Engineer: The target is a DUF3343 domain-containing protein.

Target sequence: MNEYVIVFSSSFYTAAYARDRLLQAGINTNLMKTPAQLFGSCGYGITLITNEEGLERIKATLRQNQINWRAIFRLENERGILRYQAV

Starting nanobody, numbered sequentially: QVQLQESGGGLVQAGGSLRLSCAASGRTSIINIVGWFRKAPGKEREFVAAIRLSSGSTYYADSVKGRFAFSRDNAKNTVYLQMNSLKPEDTAVYYCVAIVIEGDTDPPTAIIFYWGQGTQVTVSS

The two are predicted to dock like this:
Amino acid sequence: MNEYVIVFSSSFYTAAYARDRLLQAGINTNLMKTPAQLFGSCGYGITLITNEEGLERIKATLRQNQINWRAIFRLENERGILRYQAV
Amino acid sequence: QVQLQESGGGLVQAGGSLRLSCAASGRTSIINIVGWFRKAPGKEREFVAAIRLSSGSTYYADSVKGRFAFSRDNAKNTVYLQMNSLKPEDTAVYYCVAIVIEGDTDPPTAIIFYWGQGTQVTVSS
């Protein structure tokens, strides 16, 4: 189980729409409480805790709903240093 | 690689003001963003404010907009968070964070958060 952040365009509506479509597929996510601008120029995002199989299901669901993402980061915590690694 | 030293916390009455300081040392040239998060008992850590050092652009949580403001002293590698019109719900440990964006691509290859030790802010009614 890892924490992931999936970032979309600069539109808040894209992230909210993605959360809604994922919820309809039985996948709970949270809208990002941290401004997505802290993740470079990536815009708004969603967060969740899942495994690799769950992440692939999320990607498939987003593709089925014509939703493109800009990036997916995996959270890595090494002795108090938080690293969001692009995957 | 990056060290942060916070100061300026304390006890203040509702409606009062405090100024938090965050001084950076070490490899300060790699820092892209300086920000503040806060953690209150029984709550998740939440974003407060950030400044992008290259542009000076600022970002504030809705709960603090209009009350909190950044300033900086580039010669000292220090940012300040002026906190005005403080409310009891602002009571928290405030953490400075330095954010390093790795890679020349968009999106970047990694984003790294270096955290300070925290400074207590207590707002009494």
């Amino acid at each position: 189980m890892n924490e992931y952040v999936i970032v979309f365009s600069s539109s808040f509506y894209t992230a909210a729409y993605a959360r809604d479509r994922l919820l309809q597929a039985g996948i709970n996510t949270n809208l990002m409480k941290t401004p997505a601008q802290l993740f470079g120029s990536c815009g708004y995002g969603i967060t969740l805790i899942t495994n690799e199989e769950g992440l692939e299901r999320i990607k498939a669901t987003l593709r089925q709903n014509q939703i493109n993402w800009r990036a997916i980061f995996r959270l890595e915590n090494e002795r108090g240093i938080l690293r969001y690694q692009a995957v | 690689q990056v060290q942060l030293q916070e100061s300026g916390g304390g006890l203040v009455q509702a409606g009062g003001s405090l100024r938090l300081s965050c001084a950076a040392s070490g490899r300060t040239s790699i820092i892209n963003i300086v920000g503040w998060f806060r953690k209150a008992p029984g709550k998740e850590r939440e974003f407060v404010a950030a400044i992008r050092l290259s542009s000076g652009s600022t970002y504030y949580a809705d709960s603090v907009k209009g009350r909190f403001a950044f300033s900086r002293d580039n010669a000292k590698n220090t940012v300040y968070l002026q906190m005005n019109s403080l409310k009891p719900e602002d009571t928290a440990v405030y953490y400075c964070v330095a954010i390093v964006i790795e890679g020349d691509t968009d999106p970047p290859t990694a984003i790294i958060f270096y955290w300070g030790q925290g400074t207590q802010v207590t707002v009494s009614s």

Analyst: Every structure and every effect on binding here is computed rather than measured.

Engineer: What does A110T+F113L do to the nanobody?

Analyst: It is predicted to bind far worse. In CDR3, T110 gains a hydrogen bond to target Q85 but loses alanine's contact with target R83, which also loses its salt bridge to binder E102. L113 still rests against target Y84 but drops the backbone hydrogen bond to L82. The new bond apparently cannot offset these losses.

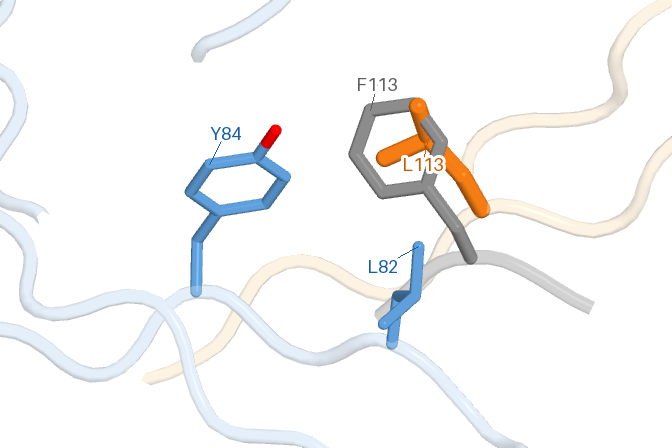
F113L beside target L82 and Y84, with the old side chain gray, the new one orange and target residues blue. The close-ups each come from a single predicted structure, whose polar contacts are dashed; a bond that most other predictions lack is treated as absent in the text.

Engineer: And P107T+F113L, again from the start?

Analyst: Predicted binding is weaker. Binder P107 lies against target A71, whereas threonine finds no stable contact. L113 keeps both target partners, L82 and Y84, this time. Losing proline's rigidity or phenylalanine's broad ring could be responsible.

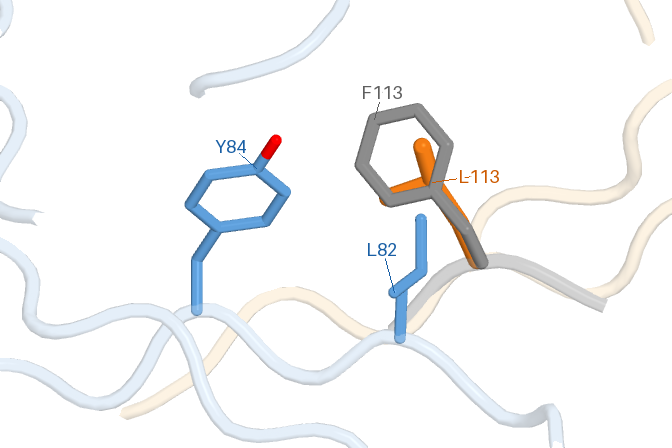
F113L with target L82 and Y84.

Engineer: How does I33S+T109I fare?

Analyst: It comes out far behind in the prediction, with no reliable pose. Originally, I33 in CDR1 touches target L38, and T109 in CDR3 bonds through its backbone to target Q85 and A86. Serine removes hydrophobic surface, but the new contacts are unknown.

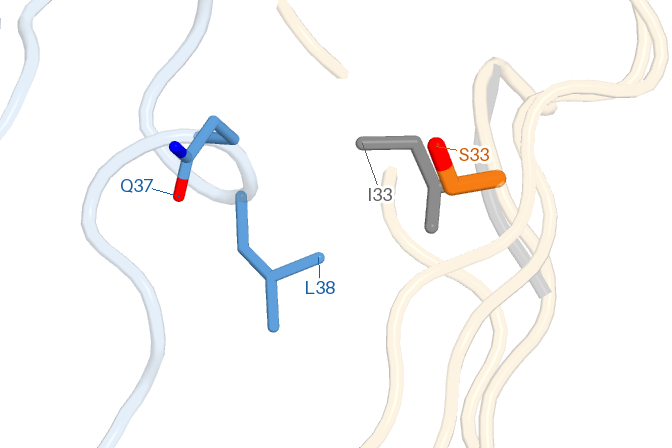
I33S laid onto the earlier design's pose, near target Q37 and L38.

Engineer: What about I33V+P108K?

Analyst: It underperforms badly in silico and cannot be placed with confidence. Valine shortens the side chain facing target L38, while lysine replaces a proline resting on target F73. A flexible, charged residue may suit that aromatic surface poorly.

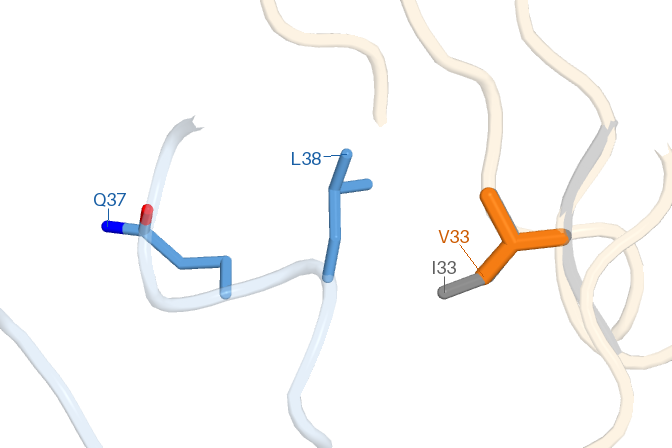
I33V laid onto the earlier design's pose, near target Q37 and L38.

Engineer: What happens with R52I+E102D?

Analyst: It is far inferior by the score, and its pose is uncertain. R52 in CDR2 hydrogen-bonds to the target backbone at Q37 and G40, which isoleucine's side chain cannot do. Aspartate keeps the charge of binder E102 but may be too short to reach target R83.

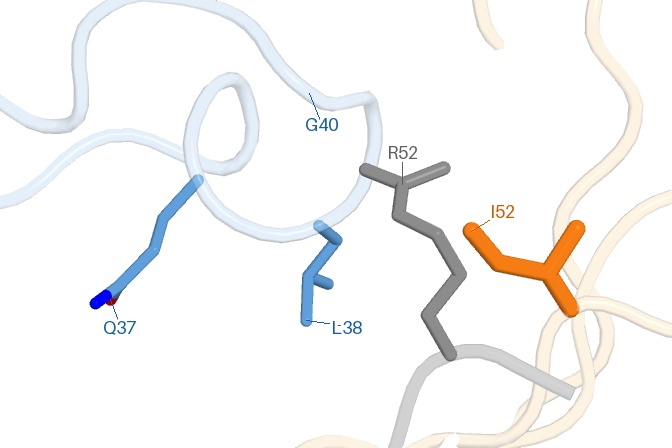
R52I with target Q37, L38 and G40.

Engineer: And A50D+I99L?

Analyst: Predicted binding is much weaker, with no dependable pose. A50 in CDR2 grazes target L38, and I99 in CDR3 sits against it. A charge beside that hydrophobic residue is plausibly costly, though leucine's different branching could also matter.

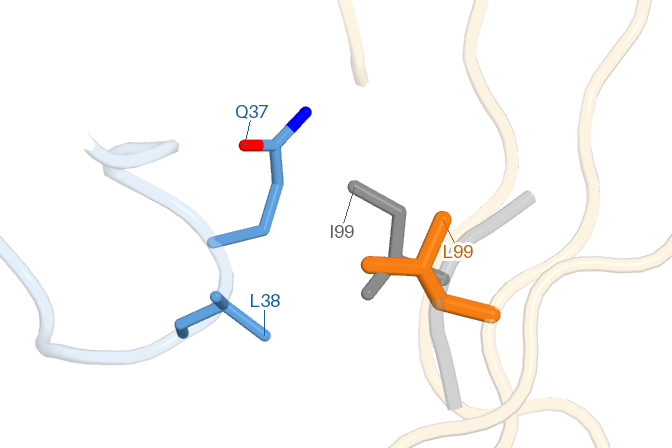
I99L with target Q37 and L38.

Engineer: Where does D106P+F113L land?

Analyst: Behind the start in the prediction. Binder D106 hydrogen-bonds to target S41 and forms a salt bridge with R70, while proline only brushes G40 and R70. L113 keeps its target partners, but binder I33, E44 and F47 lose contacts with target L38, K33 and P35, respectively. Binder I111 gains target L38 and Y84, apparently too little compensation.

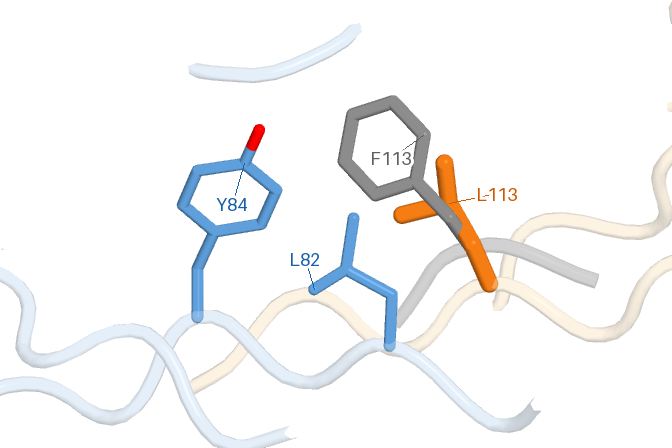
F113L with target L82 and Y84.

Engineer: What does Y59I+D106Y give?

Analyst: It is predicted to bind better and becomes the running best. In CDR2, I59 keeps tyrosine's contact with target Q37 and adds P35. Y106 gives up aspartate's polar bonds but lies across target G40, S41, R70 and A71, hydrogen-bonding to the F39 backbone. Binder F113 also reaches target L38. A broad ring with a polar tip seems to suit this partly polar patch, although the mutations share the credit.

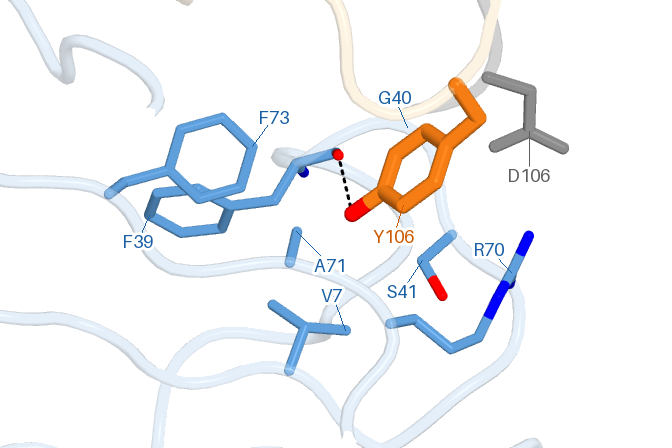
D106Y among target V7, F39, G40, S41, R70, A71 and F73.

Engineer: Building on that, I101V+I111F?

Analyst: It is predicted to bind much worse. Binder V101 loses isoleucine's faint contact with target G40. F111 retains the contacts with target F39, F73 and Y84, but binder Y106 lets go of target F39, G40 and S41, hydrogen-bonding to R70 instead. The larger ring at 111 may crowd the tyrosine out.

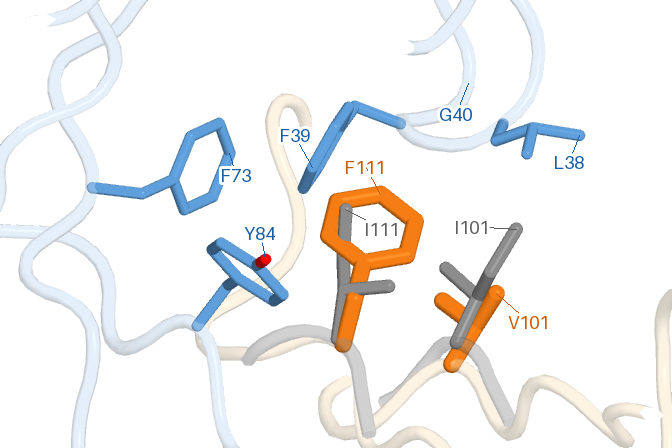
I111F and I101V with target L38, F39, G40, F73 and Y84.

Engineer: How about Y106D+A110L?

Analyst: It underperforms the running best in silico. Aspartate recovers the salt bridge to target R70 but forfeits tyrosine's wide coverage and its bond to the target backbone. L110 adds target Q85, yet binder E102 loses target R83 and binder F113 leaves target L38. Either mutation could account for the decline.

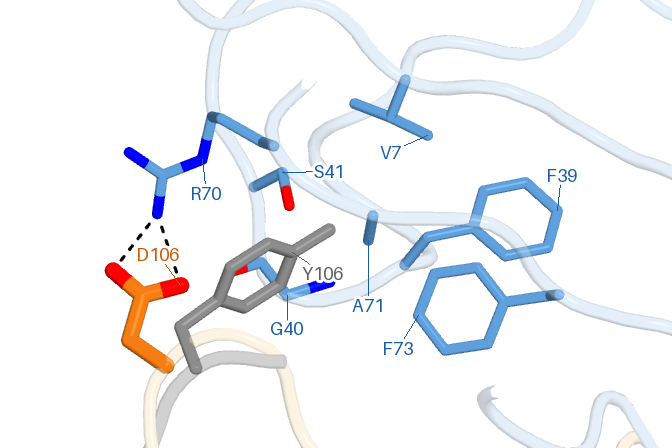
Y106D among target V7, F39, G40, S41, R70, A71 and F73.

Engineer: And I99H+F113I?

Analyst: That pair is far inferior by the score. H99 still touches target L38, but is more polar. Binder F113 spans target L38, F39 and Y84, whereas isoleucine holds only L82 and Y84. Framework F37 and F47 also lose target L38. Although binder I111 moves onto it, the hydrophobic cluster there seems to loosen.

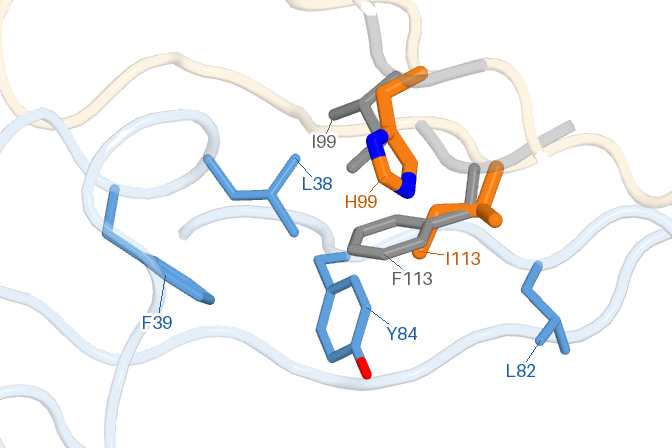
F113I and I99H with target L38, F39, L82 and Y84.

Engineer: What comes of I99V+I111V?

Analyst: Predicted binding is stronger, so this is the new running best. V99 stays against target L38, while V111 keeps target F39 and F73 and its backbone bond with Y84. The unchanged contacts do not explain the gain. Perhaps smaller branched side chains fit these spots with less strain.

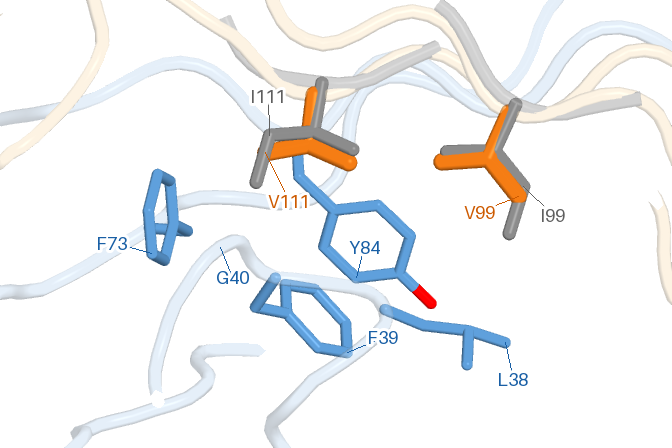
I111V and I99V with target L38, F39, G40, F73 and Y84.

Engineer: From there, I59K+A110L?

Analyst: It falls far behind in the prediction and has no trustworthy pose. Lysine puts a charge where binder I59 meets target Q37, and leucine adds bulk where binder A110 meets target R83. A110L allows a pose in its earlier pairing, which casts some suspicion on lysine, though the background differs.

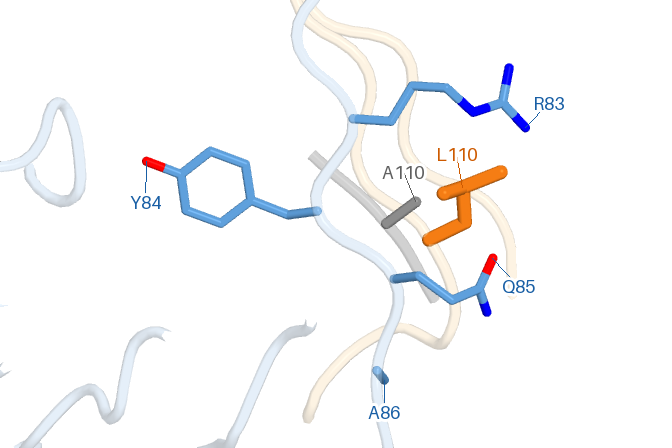
A110L with target R83, Y84, Q85 and A86.

Engineer: What about Y106D+V111I?

Analyst: It is predicted to bind far worse. I111 keeps valine's partners, while D106 trades tyrosine's contacts with target F39, G40, S41 and A71 for a salt bridge to R70. Both pairs containing Y106D fall behind, suggesting that coverage matters more here than charge pairing.

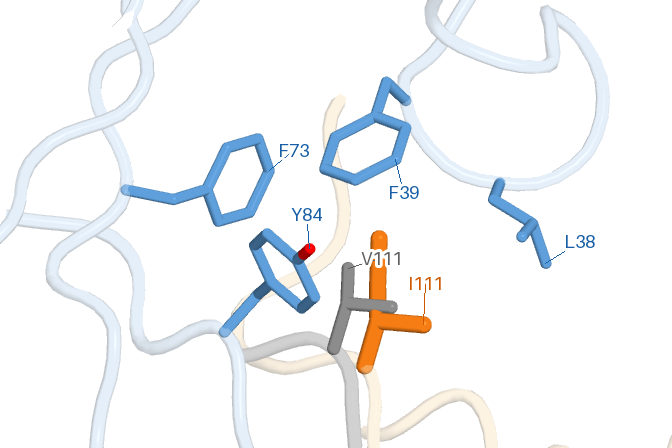
V111I with target L38, F39, F73 and Y84.

Engineer: How does I33T+P107R compare?

Analyst: Predicted binding is weaker. Binder I33 only skims target Q37 and L38 by now, and threonine still skims L38. R107 loses proline's contact with target A71, and neighbouring Y106 releases target F39, G40 and S41. The proline may help hold that tyrosine in position.

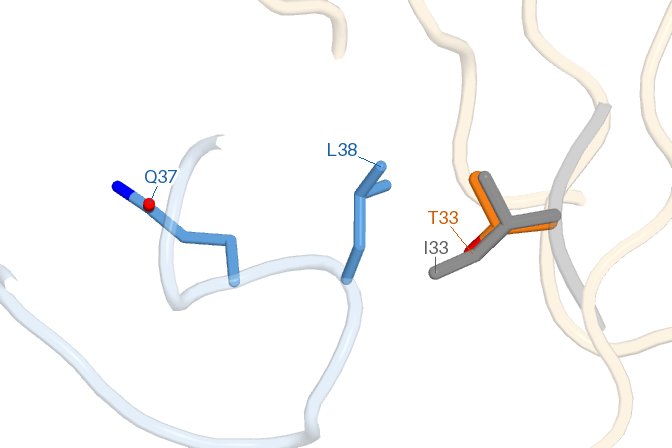
I33T with target Q37 and L38.

Engineer: And P107W+A110W?

Analyst: It underperforms by a wide margin in silico. W107 leaves target A71 and merely grazes R70, while W110 shifts from target R83 to Q85. Binder T105 gains a backbone bond to target R70, but binder E102 loses its salt bridge, Y106 its backbone partner and F47 its contact with target L38. Two bulky rings probably distort the loop's fit.

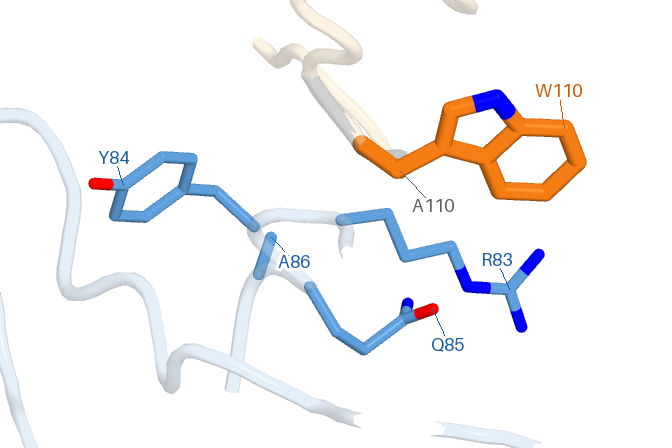
A110W with target R83, Y84, Q85 and A86.

Engineer: What does T109N+I112M do?

Analyst: Predicted binding is essentially unchanged, and the running best stays. N109 keeps the backbone bonds to target Q85 and A86 and adds another hydrogen bond to Q85. M112 rests on target R83 as isoleucine does. Both positions seem to allow some variation, and an extra hydrogen bond need not bring a net gain.

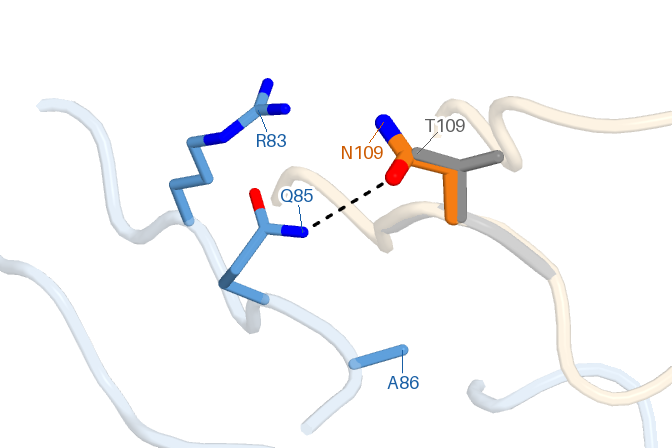
T109N with target R83, Q85 and A86.

Engineer: How about P108R+T109D?

Analyst: It is inferior by the score. D109 preserves the backbone bonds, but R108 only brushes target F73 and its surroundings, where proline sits firmly. Binder Y106 also loses its bond to target F39 and its contact with A71. This proline may likewise shape the loop, though aspartate's charge could contribute.

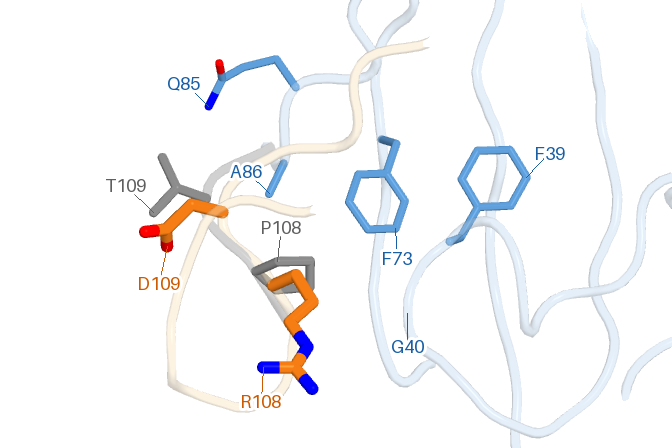
T109D and P108R with target F39, G40, F73, Q85 and A86.

Engineer: And I33V+A110P?

Analyst: It comes out far behind in the prediction, without a convincing pose. Binder I33 has only light contact with target Q37 and L38. A110 touches target R83 and lies between residues that bond to the target's strand, a pairing proline could disrupt. However, the other I33V pair also lacks a reliable pose, so valine remains suspect.

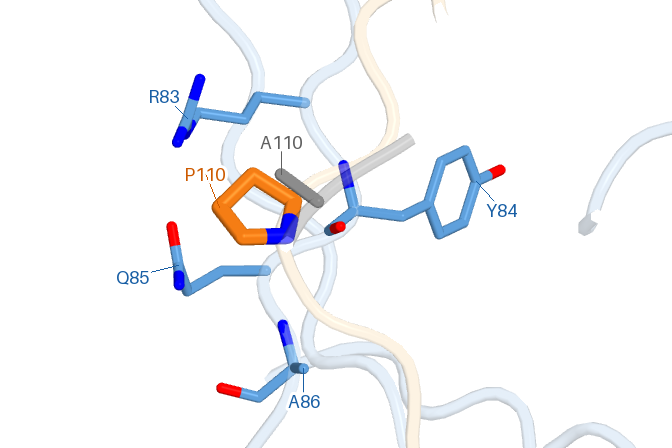
A110P laid onto the earlier design's pose, near target R83, Y84, Q85 and A86.

Engineer: Which design is best overall?

Analyst: The one carrying Y59I+I99V+D106Y+I111V. It is predicted to bind better than the start, with a confidently modelled interface.

Final sequence: QVQLQESGGGLVQAGGSLRLSCAASGRTSIINIVGWFRKAPGKEREFVAAIRLSSGSTIYADSVKGRFAFSRDNAKNTVYLQMNSLKPEDTAVYYCVAVVIEGDTYPPTAVIFYWGQGTQVTVSS

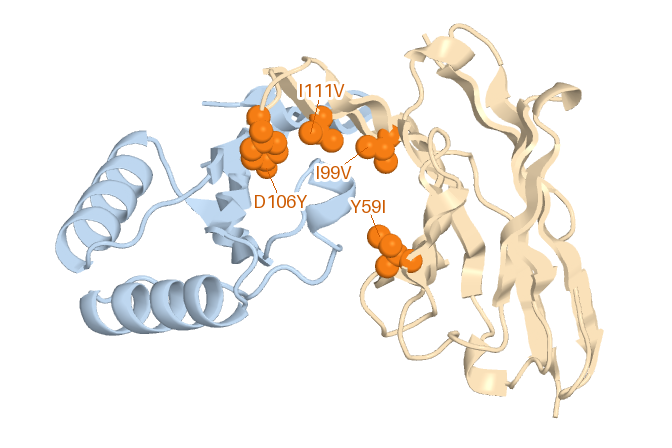
The final complex, with the target pale blue, the binder pale orange and side chains that differ from the start as orange spheres.

Engineer: So what does this target want from a binder?

Analyst: The predictions favor a CDR3 that pairs with the target strand from L82 to A86 through the backbones of binder 109, 111 and 113. They also favor hydrophobic cover for target L38, F39 and F73, supplied by binder F37, F47 and F113 alongside compact valines at 99 and 111. Binder 106 does best as a tyrosine reaching the target's F39 backbone, followed by prolines at 107 and 108. Isoleucine suits binder 59 beside target Q37, and a small alanine at binder 110 appears to leave room for the salt bridge between binder E102 and target R83. Binder 109 and 112 show some tolerance.

The predictions disfavor bulk at binder 110 or 111, aliphatic replacements for F113, loss of either proline, smaller residues at 33, and added charge or polarity near target L38. Because the mutations come in pairs, each single-position preference remains an inference.